# Refining a Minibinder Against Eukaryotic Translation Elongation Factor 1 Epsilon-1

The target was eukaryotic translation elongation factor 1 epsilon-1.

Target sequence: MAAAAELSLLEKSLGLSKGNKYSAQGERQIPVLQTNNGPSLTGLTTIAAHLVKQANKEYLLGSTAEEKAIYRVTQIDGHSSKNDIHTLLKDLNSYLEDKVSLTGYNFTLADILLYYGLHRFIVDLTVQEKEKYLNVSRWFCHIQHYPGIRQHLSSVVFIKNRLYTNSH

Starting binder sequence: MSEEVKPLVRMIMTFREAKKAAEEEGDKEALEAARELESWGVKKFFKRYGVKKKHWKRLRKIVEEEGLSGEELFEKLDKEFEKIR

The two are predicted to dock like this:
Amino acid sequence: MAAAAELSLLEKSLGLSKGNKYSAQGERQIPVLQTNNGPSLTGLTTIAAHLVKQANKEYLLGSTAEEKAIYRVTQIDGHSSKNDIHTLLKDLNSYLEDKVSLTGYNFTLADILLYYGLHRFIVDLTVQEKEKYLNVSRWFCHIQHYPGIRQHLSSVVFIKNRLYTNSH
Amino acid sequence: MSEEVKPLVRMIMTFREAKKAAEEEGDKEALEAARELESWGVKKFFKRYGVKKKHWKRLRKIVEEEGLSGEELFEKLDKEFEKIR
């Protein structure tokens, strides 16, 4: 998904009524947001944090310094290959073994951005791959049902009786 | 123990928002998903902080008590966790 499309989804999920125009910079198509009276903002996470503040939802950035660092390191390059993604999914799956969200317990901007970045890959997973990445599946299922997040994106089907089997 | 109770309360209040939104939309799938993940997350919290299973039913009853503010929920849970130590 192109970064401008992810930012447009984020704007709507935050309840922002005014759409921004985004340009792209370089071969990697890094998003840029021009401001009238200040420096331009470059990069998905920089712009996303700006939008969160603009919406008066700064709590989505996290409460501690550790939580605030999470959204800055959790993004998917729009040019990532499917082979590269399975390495990421393996690592993410291990990370989420005991977590409700990327910060552990709290829903944040990191969850929103990673959901949008992963959607095109998760939608194509087989049943066996969803089971292999069970913790990612549990996390993704939650985020896609969170109000205002999925919007026009397709819902991904999971076999829900498996998602919570390690709660004992 | 106060530091550990705070993220639990924040998680519970976040799930209350998700459940309320799902109910208002009539979205039974989203409501079920929020309930299942909340229950799972609470159990993971109890295991991580060494809460013995004999206390789980009582603590879950407090977690599930509707009408408590975030402050009231924190106070009840903090009090119970002090007793368990």

All structures and binding effects described here were predicted by computation, and none was measured in an experiment.

## Helix 2 and the target's loops

The first mutant carried phenylalanine in place of Gly41, in the binder's helix 2, and it scored far below the starting design. The glycine had only grazed the target's Val100 and Tyr105. With phenylalanine, the binder could not be placed reliably on the target, so there were no new contacts to inspect. Because glycine has no side chain, it lets a helix approach other surfaces closely, and a large ring probably did not fit. Gly41 was kept.

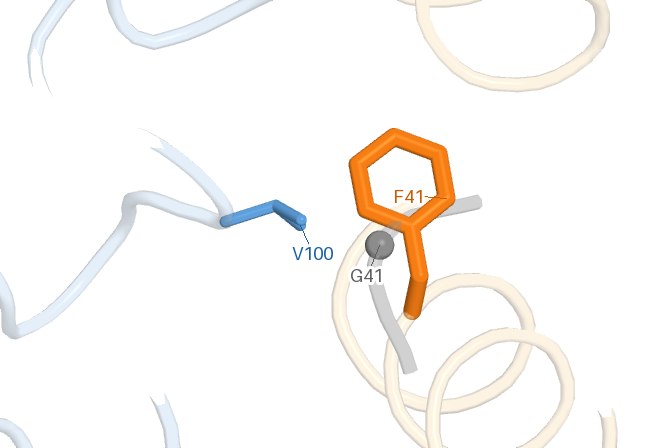
Phenylalanine in place of the binder's Gly41, near target Val100, with the old residue in gray, the new one in orange and the target in blue. In every panel, a dashed line is a polar contact in that particular model; some don't hold up in repeat predictions, and the text doesn't count them.

Arginine in place of the binder's Lys44 left the ranking essentially unchanged. The lysine had formed a salt bridge with target Glu97 and a hydrogen bond to the backbone of target Asn166, whereas arginine rested against target Asp98. Those particular polar bonds thus seemed dispensable, at least while the position stayed positive. The mutation was not carried forward.

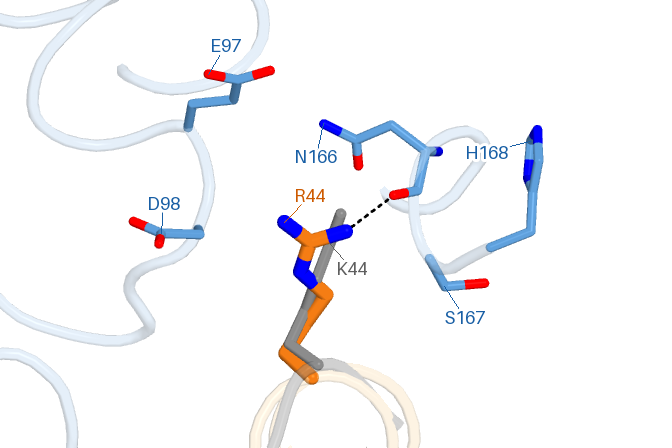
Arginine in place of the binder's Lys44, with target Glu97, Asp98 and Asn166.

With aspartate in place of the binder's Gly41, the calculation predicted a large loss. Glycine's light contact with target Val100 and Tyr105 again gave way to a complex with no dependable arrangement. Burying a carboxylate beside valine would be costly, but since a small charged residue and a large nonpolar one had both fared badly, lack of room was the simpler inference. The starting design remained the best so far.

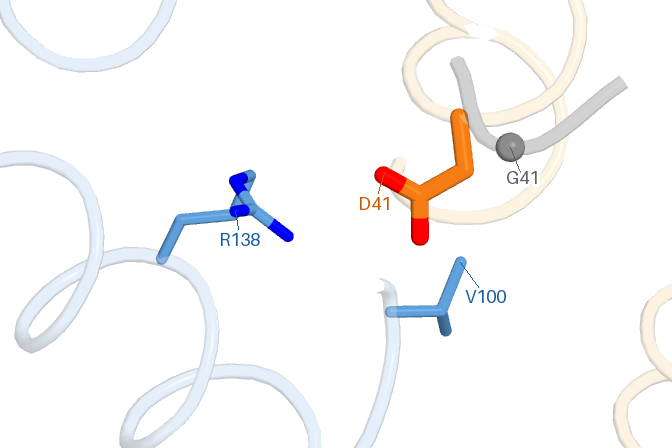
Aspartate in place of the binder's Gly41, with target Val100 and Arg138.

A mutant with arginine in place of Lys43 scored about level with the starting design. The binder's lysine had scarcely reached target Ser167, while arginine hydrogen-bonded to the backbone of target Tyr164. Binder Trp40 also gained a bond to the backbone of target Thr165, but binder Lys47 lost its bonds to the backbone of target Ser167 and His168. The gains and losses may have cancelled, and Lys43 stayed.

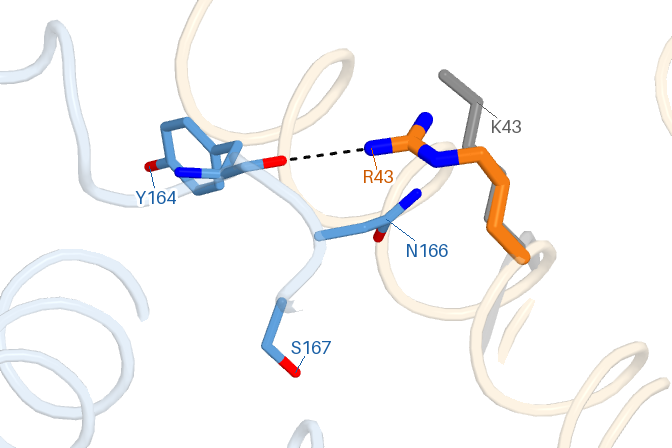
Arginine in place of the binder's Lys43, with target Tyr164, Asn166 and Ser167.

## Helix 2, the target's Arg138 helix and its C-terminal segment

Aspartate in place of the binder's Ala33 was favored by the calculation. Alanine had simply lain against target His145. Aspartate kept that contact, added a hydrogen bond to the same histidine, touched target Cys141 and formed a salt bridge with target Lys160. Elsewhere, binder Glu17 gained a hydrogen bond to target Tyr146, while binder Lys47 lost contacts with target Ser167 and His168. The predicted gain plausibly came from reaching polar partners that a methyl group could not use. This mutant became the best design so far.

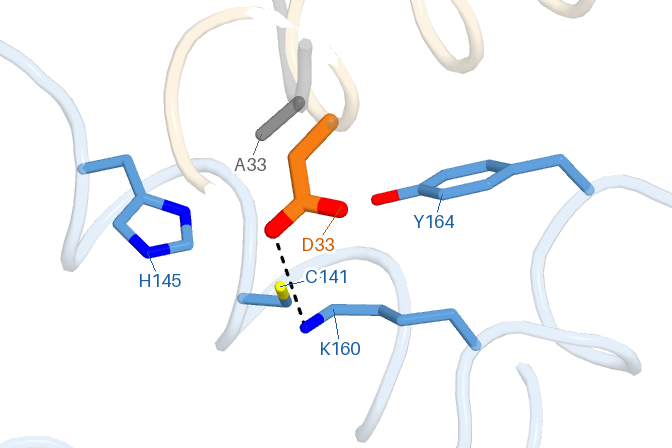
Aspartate in place of the binder's Ala33, with target Cys141, His145, Lys160 and Tyr164.

On that background, arginine in place of the binder's Lys47 made no appreciable difference to the ranking. The lysine by now only brushed target His168. Arginine lay against that residue and hydrogen-bonded to its backbone and to that of target Ser167. Chain ends are often mobile and exposed to water, which may be why bonds to the target's tail earned so little. Lysine was retained.

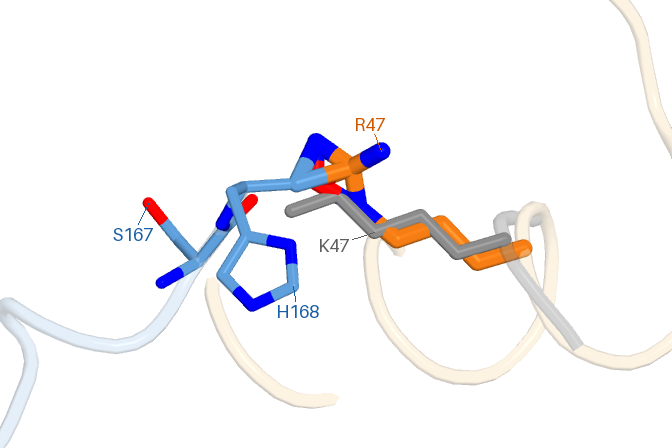
Arginine in place of the binder's Lys47, with target Ser167 and His168.

Histidine in place of the binder's Leu37 scored far above the best design so far. Leucine had sat among target Val100, Arg138, His142 and Tyr164. Histidine gave up the valine, kept the others and formed a hydrogen bond to Tyr164. In addition, binder Thr14 met target Phe107 and binder Lys43 met target Ser167, although binder Asp33 lost its hydrogen bond to target His145.

Arginine, histidine and tyrosine all have flat groups with polar atoms at their edges, so a compact polar ring may have matched this site better than a branched hydrocarbon did. His37 was carried forward together with Asp33.

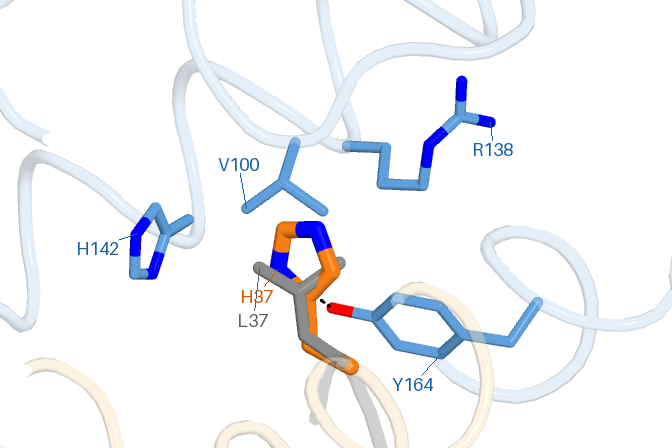
Histidine in place of the binder's Leu37, with target Val100, Arg138, His142 and Tyr164.

Histidine in place of the binder's Asp33 was predicted to stabilize the complex. With His37 present in the binder, the aspartate had been touching target His145 and Tyr164 and hydrogen-bonding to the tyrosine, without its earlier salt bridge. Histidine preserved that hydrogen bond, left His145 and settled against target Cys141, Phe158, Lys160 and Tyr164. The neighboring binder residue, Glu32, now formed a salt bridge with target Lys160.

The ring probably covered this partly nonpolar patch more fully, while the glutamate supplied the negative charge. The design with His33 and His37 became the best so far.

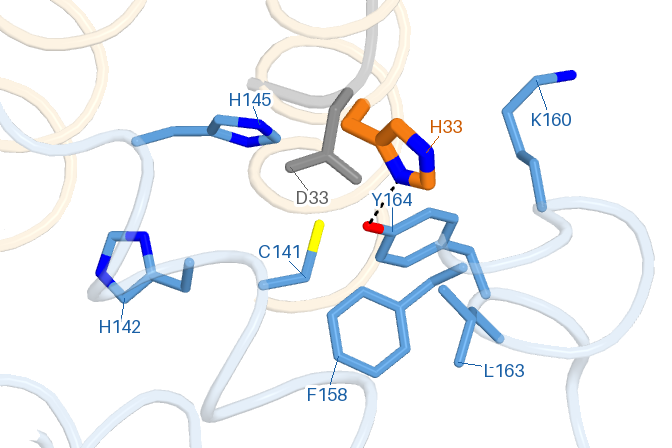
Histidine in place of the binder's Asp33, with target Cys141, His145, Phe158, Lys160 and Tyr164.

## The rim at target Pro147 and Lys160

In the binder's helix 1, glutamate in place of Ala21 was strongly disfavored by the calculation. Both side chains touched target Pro147, and the one contact lost was between binder Glu17 and target Tyr146. That change hardly explained so large an effect. Possibly a carboxylate was poorly accommodated against the nonpolar proline, or it repelled Glu17 one helical turn away. Ala21 was kept.

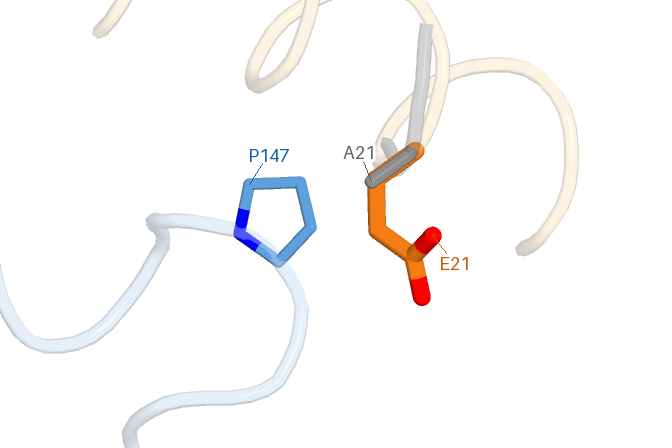
Glutamate in place of the binder's Ala21, with target Pro147.

Aspartate in place of the binder's Glu32 brought neither a predicted gain nor a loss. Glutamate had both lain along target Lys160 and paired with its charge, and the shorter aspartate kept only the salt bridge. This suggested that side-chain length mattered little as long as the charges could meet. The design retained Glu32.

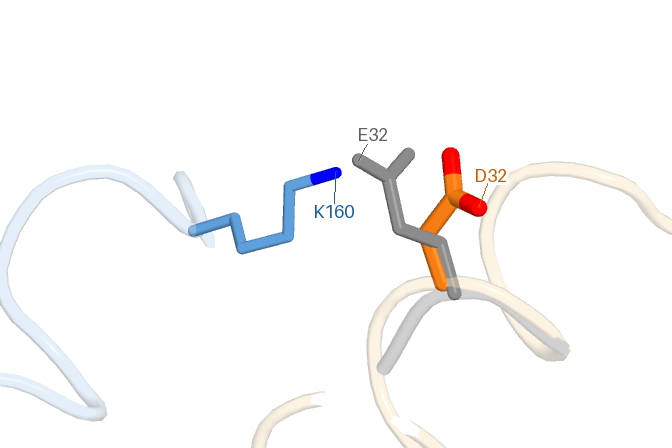
Aspartate in place of the binder's Glu32, with target Lys160.

## The site between target Arg138, His142 and Tyr164

The mutant with glutamine in place of His37 ranked far worse than the best design so far. In that design, the binder's histidine touched target Arg138, His142 and Tyr164, though it no longer hydrogen-bonded to the tyrosine. Glutamine reached the same residues and added a hydrogen bond to the backbone of Arg138. In helix 1, however, binder Pro7 lost contact with target Tyr105, and binder Thr14 with target Phe107. Polarity alone was apparently insufficient, and a flexible amide may have seated the binder less well than a rigid ring. The mutation was discarded.

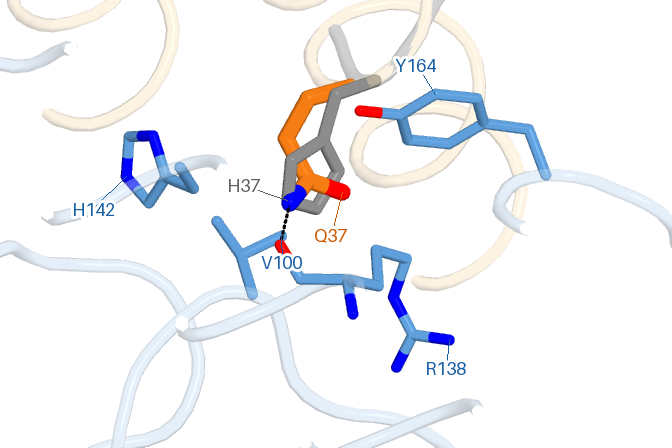
Glutamine in place of the binder's His37, with target Val100, Arg138, His142 and Tyr164.

Tyrosine in place of the binder's His37 was predicted to destabilize the complex greatly. It kept histidine's partners, touched target Val100 and hydrogen-bonded to that residue's backbone, while its own backbone bonded to target Tyr164. Binder His33 gained a bond to the backbone of target Arg138. At target Tyr146, binder Glu17 traded packing for a hydrogen bond and binder Ala18 came into contact.

As with glutamine, though, binder Pro7 and Thr14 parted from target Tyr105 and Phe107. The larger ring may have shifted the whole binder, so that additional hydrogen bonds accompanied a poorer overall fit. His37 stayed.

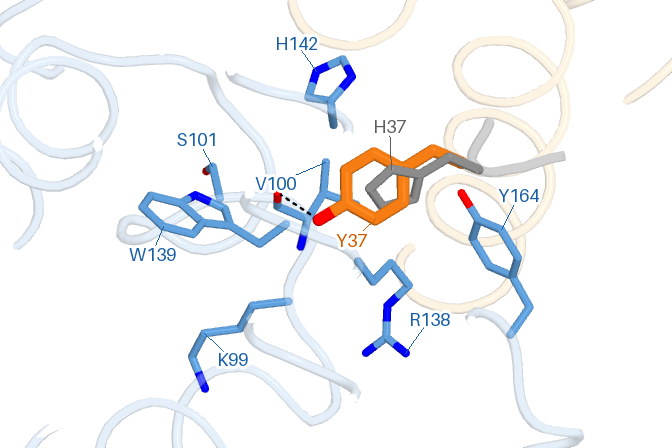
Tyrosine in place of the binder's His37, with target Val100, Arg138, His142 and Tyr164.

## The flanks of helix 2

Lysine in place of the binder's Glu36 scored on a par with the best design so far. Glutamate had touched target Lys160 and Tyr164, and lysine kept only the tyrosine. Tolerance of a charge reversal implied that this glutamate added little electrostatically, perhaps because binder Glu32 already paired with Lys160. The mutation was not adopted.

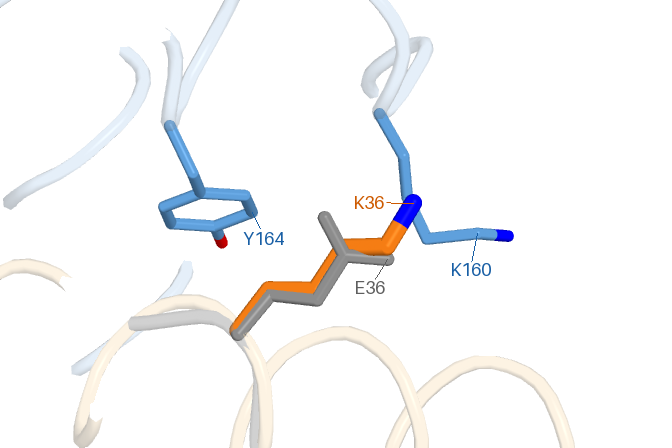
Lysine in place of the binder's Glu36, with target Lys160 and Tyr164.

The calculation was indifferent to glutamine in place of the binder's Arg48. Arginine had made only glancing contact with target Tyr105. Glutamine lay against it and formed a hydrogen bond, and the backbone of binder Phe45 bonded to the same tyrosine. Such bonds may merely have replaced ones made to water, leaving little net benefit. Arg48 was retained.

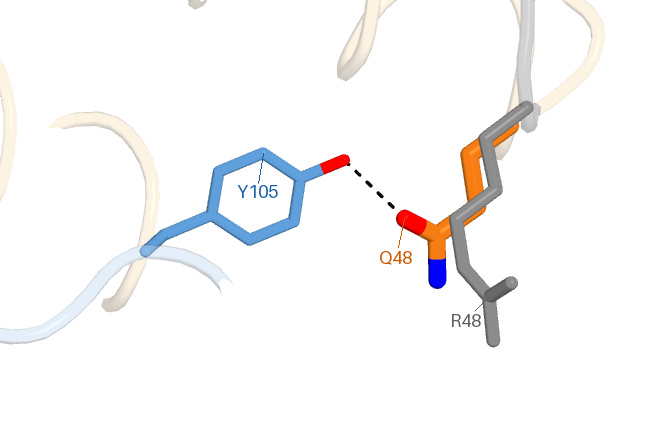
Glutamine in place of the binder's Arg48, with target Tyr105.

With tyrosine in place of the binder's Lys47, the ranking held steady. Lysine had just skimmed target Asn166, whereas the aromatic ring rested on target His168. As with arginine at this position, closer contact with the end of the target chain appeared to be worth little, and the lysine stayed.

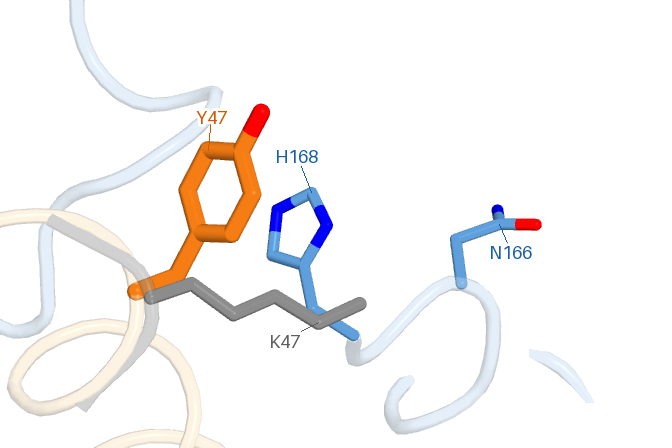
Tyrosine in place of the binder's Lys47, with target Asn166 and His168.

## Helix 1 and the loop around target Asn106

Isoleucine in place of the binder's Thr14 ranked about equal to the best design so far. It kept threonine's contacts with target Phe107 and Tyr146 and also reached target Asn106, which binder Arg10 ceased to pack against. Threonine and isoleucine both branch at the beta carbon, so the shared shape may have sufficed, with one contact simply passing between neighbors. Thr14 was kept.

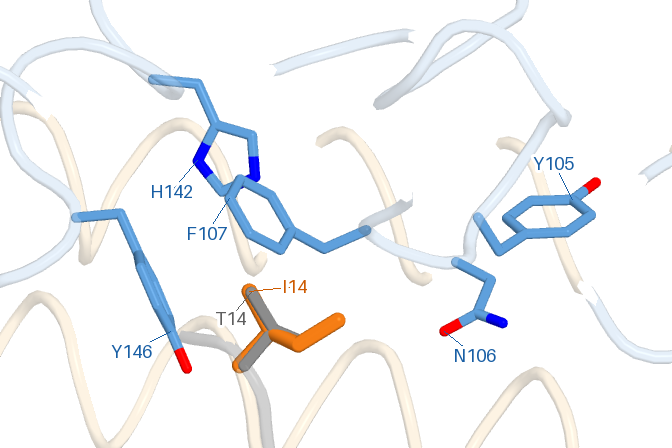
Isoleucine in place of the binder's Thr14, with target Asn106, Phe107 and Tyr146.

Methionine in place of the binder's Arg10 was predicted to be roughly neutral. Arginine had hydrogen-bonded to target Ser63 and lain against target Asn106, while methionine retained only a faint contact with the asparagine. The arginine's interactions therefore seemed to contribute little, and the mutation was not carried forward.

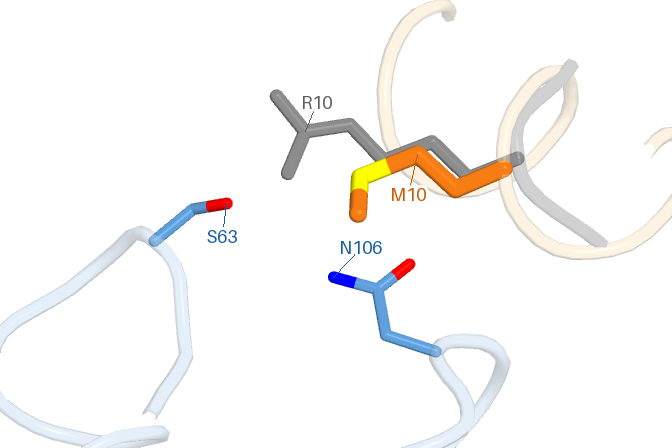
Methionine in place of the binder's Arg10, with target Ser63 and Asn106.

## The interface as a whole

The best design overall carried histidine in place of Ala33 and histidine in place of Leu37. It ranked far better than the starting design, and its interface was predicted with confidence.

Final binder sequence: MSEEVKPLVRMIMTFREAKKAAEEEGDKEALEHAREHESWGVKKFFKRYGVKKKHWKRLRKIVEEEGLSGEELFEKLDKEFEKIR

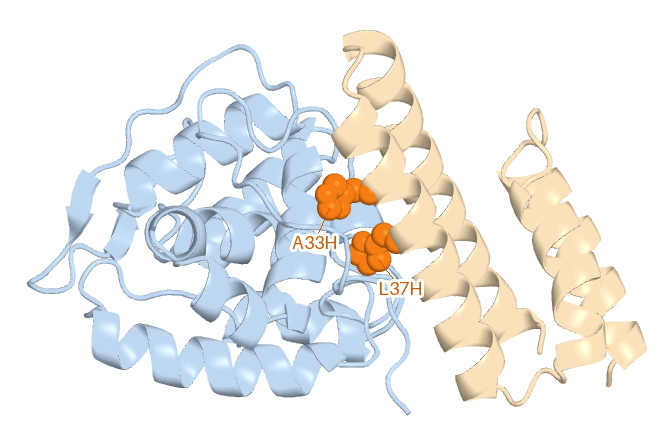
The whole final complex, with the target in pale blue, the binder in pale orange and the changed side chains, binder His33 and His37, as orange spheres.

The predictions favored a binder that set compact, polar rings between the target's Arg138 helix and the loop bearing Tyr164. At binder position 37, against target Arg138, His142 and Tyr164, histidine ranked far above leucine, glutamine and tyrosine. At position 33, aspartate improved on alanine, and histidine improved on aspartate once His37 was present, reaching target Cys141, Phe158, Lys160 and Tyr164. Either acidic residue at position 32 could pair with target Lys160.

Around this center, binder Trp40 lay across target Asp98, Lys99, Val100, Arg138 and Tyr164, while binder Pro7, Met11, Phe15 and Phe45 covered the patch formed by target Val100 and Tyr105. These largely nonpolar residues were never mutated, so their importance was inferred from the modelled structure alone.

The calculation favored keeping glycine at binder position 41, where phenylalanine and aspartate both brought large predicted losses, and avoiding glutamate at position 21, where alanine faced target Pro147. The mutations tried at binder positions 10, 14, 36, 43, 44, 47 and 48 changed little, even when they added hydrogen bonds. Predicted binding appeared to depend more on the size and shape of the central side chains than on extra contacts at the rim or along the target's tail.